# Fitting a minibinder around a tryptophan on an AIG2-like protein

A tryptophan sits on a loop of this target, offering a broad ring to lean on and a ring NH that can donate a hydrogen bond. The target is a gamma-glutamylcyclotransferase AIG2-like domain-containing protein from Spirosomataceae, possibly just one domain of it.

Target sequence: MTDLLFVYGTLMQQAANPFSEHLRQHSRYIGRGSFPGQLYLVSWYPGAVSDPAAPTNVCGEVFQLLQPDLTLPLLDEYEDTAGDTGEFIRKPVTVSILGQQKRCWVYLYNFSVEKLVHIPTGDFRPYLK

The starting design was a helical minibinder of 84 residues: DRGRRLLFRAGRDALREYRISPEEFRELIREIAEVRDDPSRAWELVRSRFPGVRKRSVRRTLYSVAFFVQERGLADEFLAYLEE

Predicted starting complex, target first:
Amino acid sequence: MTDLLFVYGTLMQQAANPFSEHLRQHSRYIGRGSFPGQLYLVSWYPGAVSDPAAPTNVCGEVFQLLQPDLTLPLLDEYEDTAGDTGEFIRKPVTVSILGQQKRCWVYLYNFSVEKLVHIPTGDFRPYLK
Amino acid sequence: DRGRRLLFRAGRDALREYRISPEEFRELIREIAEVRDDPSRAWELVRSRFPGVRKRSVRRTLYSVAFFVQERGLADEFLAYLEE
């Protein structure tokens, strides 16, 4: 069980929507982190796959949730997380941040990526400008 | 600018698929300004305005484009884009 959340898409600080605003208002920003995997362009938003053997990383931001019981249910609805059948699934992932390894909640893409465009840098920030 | 183009296209595709008129969507843009600080209320507004849109990914797209254009002052630009 962790109170850390890693975000890599439309919930990052650069994004401007009420859910990213809620996250910023109800958490403490820890810093930028990454985990081994691949990032894909789903639509106007990305989806990540965790792959500990990957030569590439997914880049993002880590927040410490001040009230996980308030924030996580709200974000689960936004990310269409419905157990293991929604578009995203929330799982703990080991994230490299500030020279340490930390277990963070991550919204991982839960549908096929075979037809999606790969984002080779693993970094969605150019899409948020 | 790539993110805006993707969001605008996704928004247009959603409006066309669900036959939401530009006038109906302008009302959402106006209303979302009043609830922008409360994501639960903003989410409920989209649901109540377009009850036929049951997929959360589409609802998220409509919500996000409305919020984006309201925040950035781009409502007229987006609505003109719908008619191209």

The binder's first and fourth helices met that tryptophan, the target's W44. Its third and fourth helices covered a greasy patch at the target's P18 and F19, and the fourth also reached the acidic E79 and E87.

Every structure and outcome here is a computer prediction, and none was measured. A script chose the swaps, and each trial was built on and compared with the best design so far, called the working design.

## Trial 1: L6F

Consider L6F, in the binder's first helix, where leucine lay against the target's L41, W44 and Y127. This swap worsened predicted binding and was dropped. Phenylalanine touched the same residues, so the contacts don't explain the loss, though a rigid ring may fit this spot less comfortably.

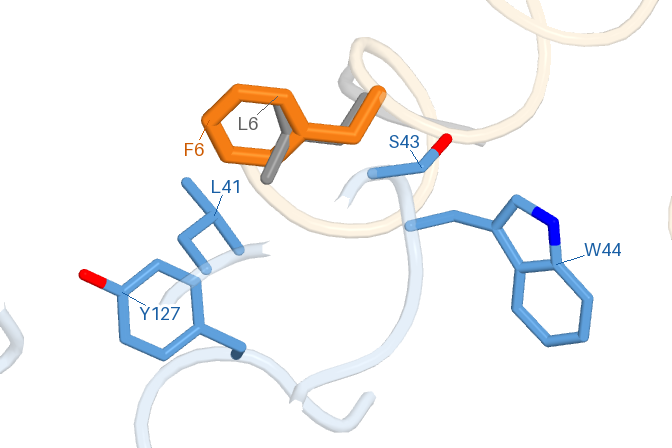
L6F beside L41, S43, W44 and Y127, with the old side chain in gray, the new one in orange and target residues in blue. The close-ups each come from a single predicted structure, whose polar contacts are dashed; some don't hold up in repeat predictions, and the text doesn't count them.

## Trial 2: L7I + R60I + T61V

The binder's L7 rested on the target's W44, and T61 hydrogen-bonded to it. R60, in the fourth helix, lay against W44, Y45 and Y78, hydrogen-bonded to Y45 and the Y78 backbone, and formed salt bridges with E79 and E87.

With all three swapped, predicted affinity fell sharply, and the variant was discarded. It could not be placed on the target with confidence. Losing both a charge and a hydroxyl is a plausible cause, but no single swap can be blamed.

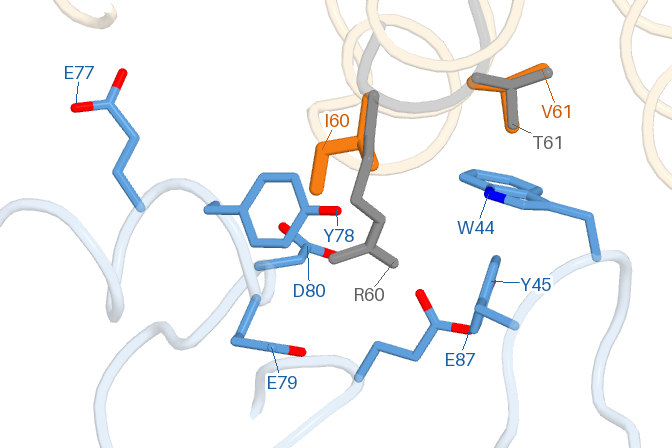
R60I and T61V near the target's W44, Y45, Y78, E79 and E87.

## Trial 3: R60K + E71Q

This trial replaced the same well-connected arginine, along with the binder's E71, which had no lasting target contact. The pair left predicted affinity about where it was and was not kept.

Lysine still lay along the target's W44, Y45 and Y78 and paired with E79, while Q71 only grazed A16. A long, positive side chain seemed to suffice without arginine's extra bonds.

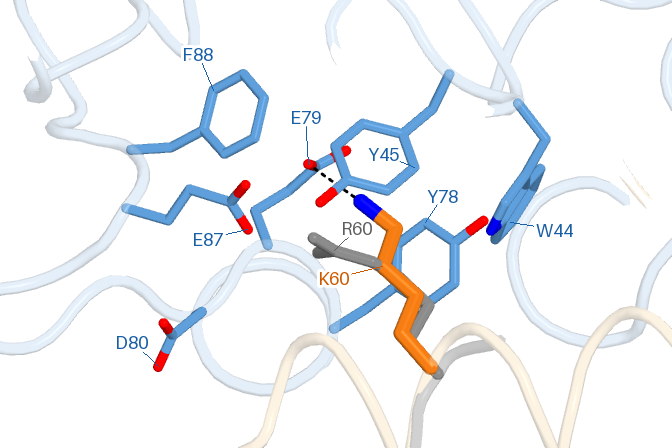
R60K among the target's W44, Y45, Y78, E79 and E87.

## Trial 4: R2Y + L6I

In the first helix, R2 leaned on the target's Y127 and hydrogen-bonded to it, while L6 touched L41, W44 and Y127. For the double variant, modelled binding deteriorated, so the working design stood.

Y2 stayed against Y127 without the hydrogen bond. I6 touched S43 and W44 but lost L41 and Y127, perhaps because isoleucine branches closer to the backbone. Either swap could have been responsible.

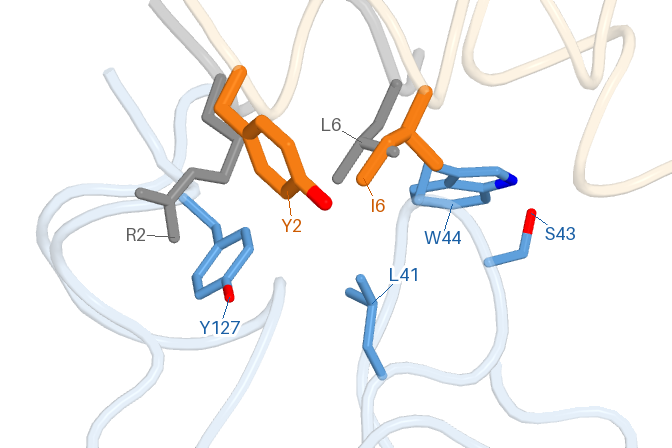
R2Y and L6I beside the target's L41, S43, W44 and Y127.

## Trial 5: R2L

Next came R2L alone, again replacing the arginine bonded to the target's Y127. It made little difference to predicted binding and was not adopted. Leucine kept the packing against Y127, suggesting that the hydrogen bond was dispensable. That points to L6I, or to tyrosine itself at position 2, as the previous trial's problem.

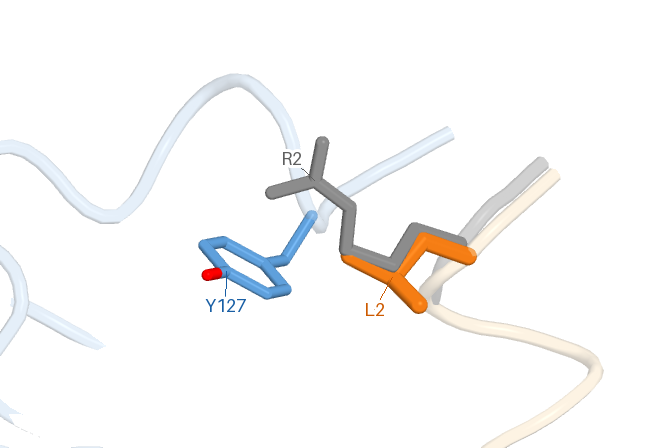
R2L next to the target's Y127.

## Trial 6: L7H + F67K + E71N

The binder's L7 touched the target's W44, F67 in the fourth helix covered N17 and P18, and E71 had no regular partner. When all three changed, computed affinity decreased, and the swaps were dropped.

H7 still met W44, but K67 and N71 merely brushed A16. Elsewhere, the binder's D37 and R72 found new contacts, while W43 lost its hydrogen bond to the target's E77 and R56 left D80. Uncovering P18 may have hurt, though this trial did not isolate it.

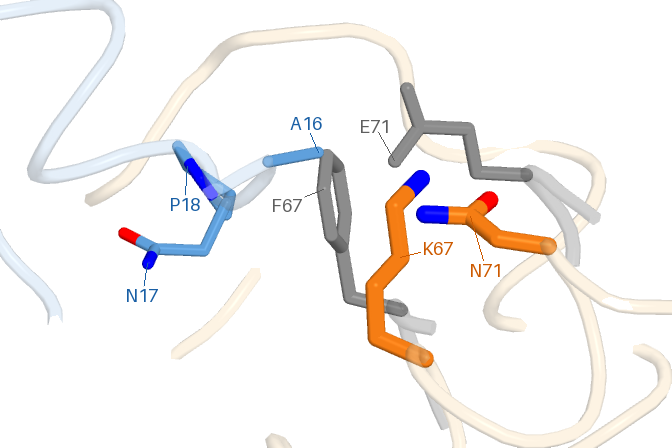
F67K and E71N near the target's A16, N17 and P18.

## Trial 7: P39L

The binder's P39, in the third helix, nestled against the target's P18, F19, H22 and L74. Swapping in leucine left predicted affinity essentially as it was, and proline stayed. Leucine lost L74 but kept the rest, so this patch appeared to accept more than one nonpolar shape.

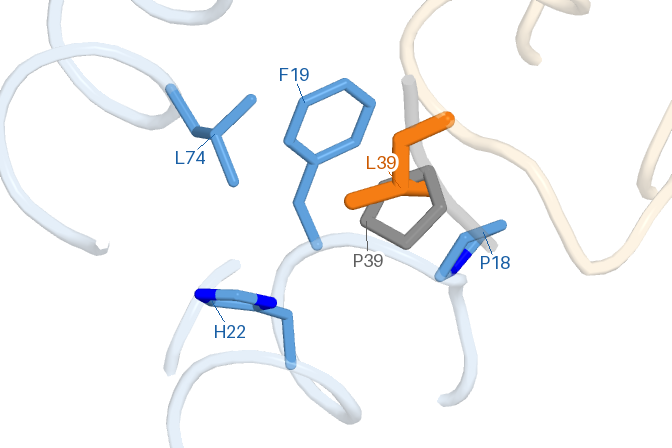
P39L against the target's P18, F19, H22 and L74.

## Trial 8: S64N

The binder's S64 sat in the fourth helix against the target's W44. For the S64N variant, predicted binding improved, and it became the working design.

Asparagine kept the W44 contact and added a hydrogen bond to the target's Y78. Its longer, polar side chain probably reached a partner that serine could not.

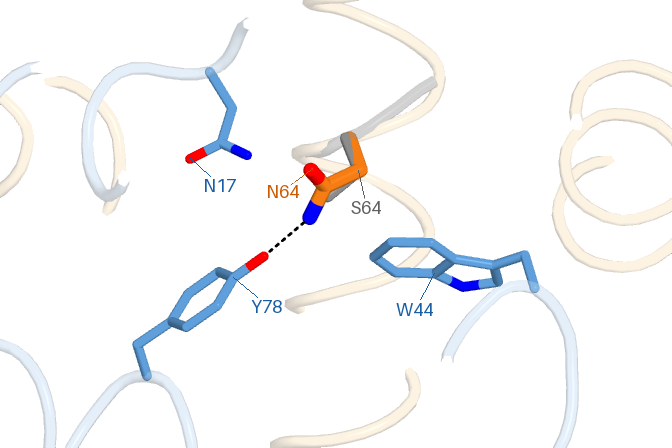
S64N with the target's N17, W44 and Y78.

## Trial 9: T61W

Consider T61W, which replaced the small binder residue hydrogen-bonded to the target's W44. It made predicted binding much worse and was rejected. No reliable bound arrangement emerged, so the reason is a guess: tryptophan removed the hydroxyl and probably crowded a tight space.

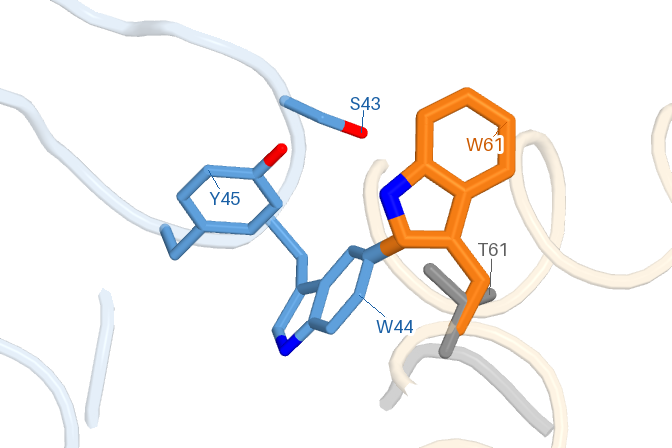
T61W near the target's S43, W44 and Y45.

## Trial 10: F67R

In the working design, the binder's F67 lay across the target's A16, N17 and P18. With arginine there, computed affinity dropped steeply, so phenylalanine stayed.

R67 held on to P18 alone. A flat, nonpolar ring likely covers this uncharged surface better than a flexible, charged chain, which also fits the earlier result involving F67K.

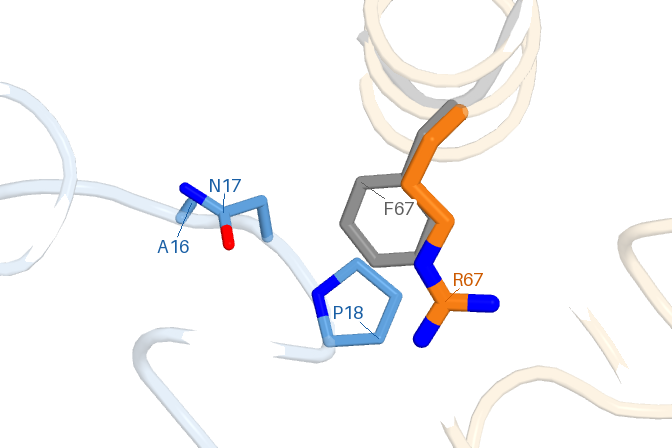
F67R beside the target's A16, N17 and P18.

## Trial 11: R60S

The binder's R60 now lay against the target's W44 and Y78, hydrogen-bonded to Y45 and the Y78 backbone, and paired with E87. Shortening it to serine weakened predicted affinity, and the swap was dropped.

Serine scarcely reached W44 and Y78 and made no salt bridge. The binder's R56 picked up contacts with Y78, while its W43 lost the bond to E77. Position 60 seemed to need length, charge or both.

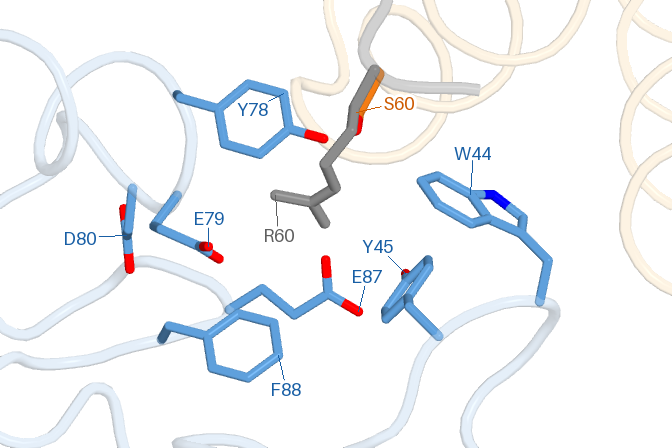
R60S near the target's W44, Y45, Y78, E79 and E87.

## Trial 12: R60K

This time R60K came alone, replacing the arginine that stretched past the target's W44 and Y78 to E87. Modelled binding was about unchanged, and the swap was not kept. Lysine ran along W44, Y45 and Y78 and paired with E79, supporting the idea that either long, positive residue serves.

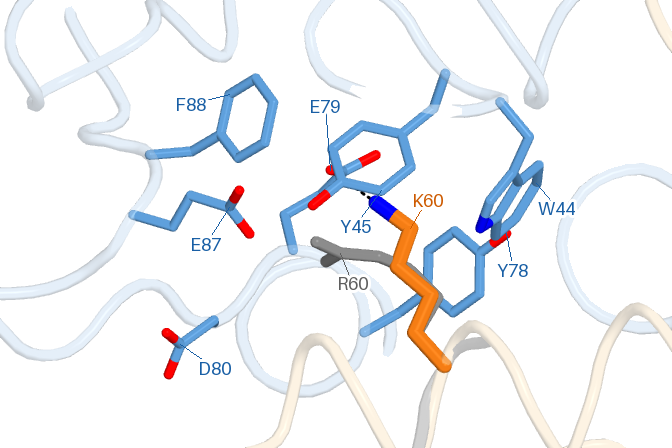
R60K with the target's W44, Y45, Y78, E79 and E87.

## Trial 13: E23G

E23G fell in the binder's second helix, where glutamate had no persistent contact with the target. It left predicted binding much the same and was set aside. Glycine made no steady contact either, as might be expected away from the interface.

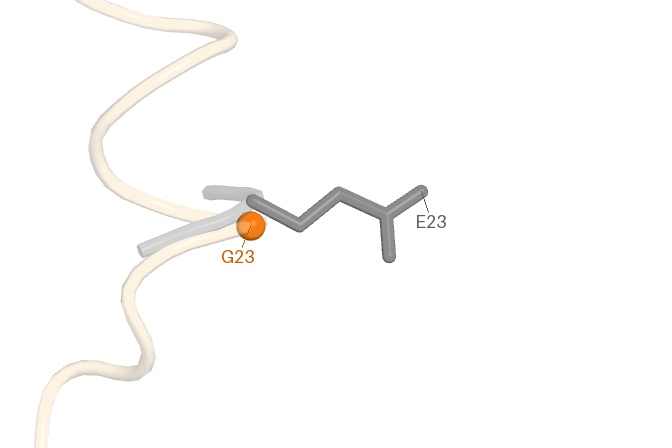
E23G, with no target residue close enough to be drawn.

## Trial 14: R2I + W43F + R60K

The binder's R2 was bonded to the target's Y127, and R60 to Y45, Y78 and E87. Its W43, in the third helix, touched F19 and E77 and hydrogen-bonded to the latter. With these three replaced, predicted affinity increased, and all three swaps entered the working design.

I2 rested on Y127, F43 touched F19, E77 and now Y78, and K60 paired with E79. R60K alone had been neutral, so R2I, W43F or the combination probably mattered. The old residues' hydrogen bonds disappeared, as did the one from N64 to Y78, hinting that fit counted for more than those bonds.

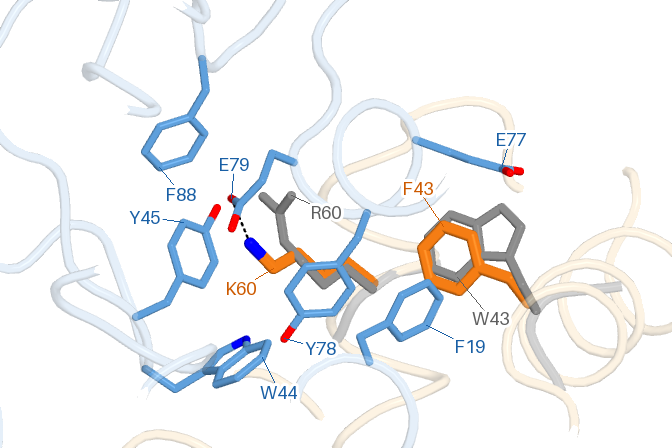
W43F and R60K among the target's F19, W44, Y45, E77, Y78 and E79.

## Trial 15: G3I + R47E + T61I

The binder's G3 only skimmed the target's Y127, R47 in the third helix had no steady partner, and T61 hydrogen-bonded to W44. Together, the swaps weakened predicted affinity, and none was kept.

I3 gained contacts with W44, F124 and Y127, and the binder's L6 traded Y127 for S43. However, E47 put a negative charge near the target's E77, and I61 touched W44 without a hydrogen bond. Either could have outweighed the added packing.

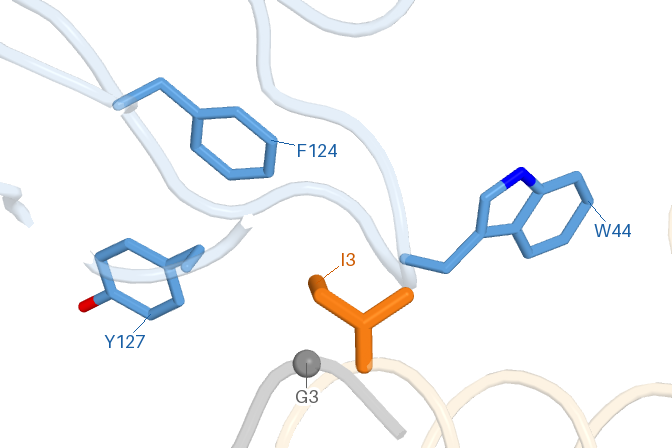
G3I beside the target's W44, F124 and Y127.

## Trial 16: R56G

The binder's R56, in the fourth helix, lay against the target's D80 and formed a salt bridge with it. For the glycine variant, computed binding improved, and the swap was carried forward.

G56 hardly touched D80, while the binder's K60 gained contact with Y45. Removing a bulky, like-charged neighbor may have let the lysine settle, though the contacts don't fully explain the gain.

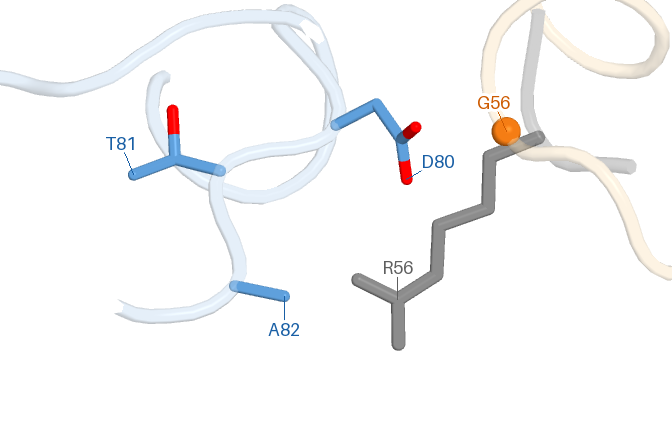
R56G near the target's D80, T81 and A82.

## Trial 17: G3Y + A75T

Consider G3Y + A75T. The binder's G3 made only glancing contact with the target's Y127, and A75, in the fifth helix, had no steady contact. The pair improved predicted binding, and both swaps were kept.

Y3 lay against the target's W44 and L128. Backbone-to-backbone hydrogen bonds formed from Y3 to Y127 and from I2 to K129, and the binder's A42 met F19. T75 stayed off the interface, making tyrosine the likelier contributor, although it was not tested alone.

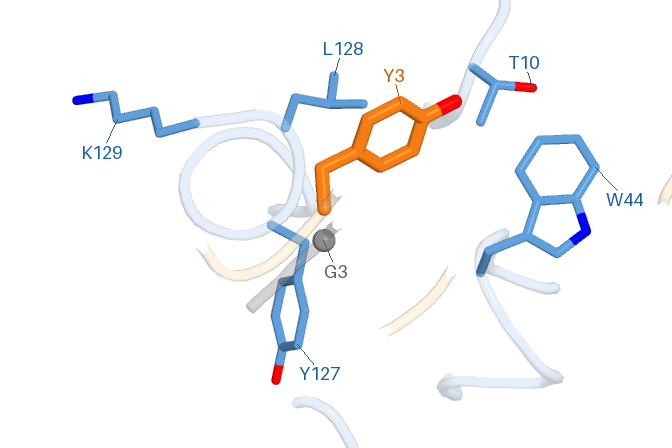
G3Y among the target's W44, Y127, L128 and K129.

## The final design

The best design overall carried R2I + G3Y + W43F + R56G + R60K + S64N + A75T. Its predicted binding was far better than the start's, and its interface was modelled with confidence.

Final sequence: DIYRRLLFRAGRDALREYRISPEEFRELIREIAEVRDDPSRAFELVRSRFPGVRKGSVRKTLYNVAFFVQERGLTDEFLAYLEE

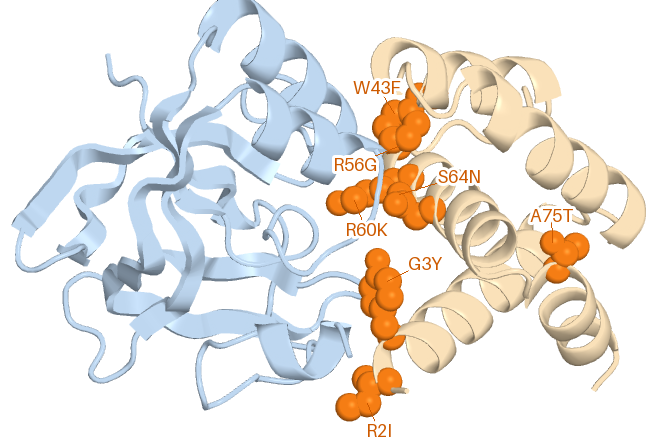
The whole final complex, with the target in pale blue, the binder in pale orange and side chains that differ from the start as orange spheres.

## What this target wants

The predictions favor surrounding the target's W44, here with the binder's Y3, L6, L7, K60, T61 and N64. Leucine was preferred at position 6 and asparagine over serine at 64. Every variant that replaced the small, hydrogen-bonding T61 fared worse, though only tryptophan was tried alone.

At the target's P18 and F19, the predictions favor nonpolar cover: phenylalanine at binder position 67, proline or leucine at 39, and aromatic rings at 43 and 63. Near Y127, a nonpolar side chain sufficed at position 2, and tyrosine at 3 looked promising.

The acidic region suited lysine or arginine at binder position 60, but glycine beat arginine at 56, so not every salt bridge earned its place. The predictions argue against a short residue at 60, bulk at 61 and a positive charge at 67. More tentatively, they discourage an acid at 47, where the final design's arginine paired with the target's E77.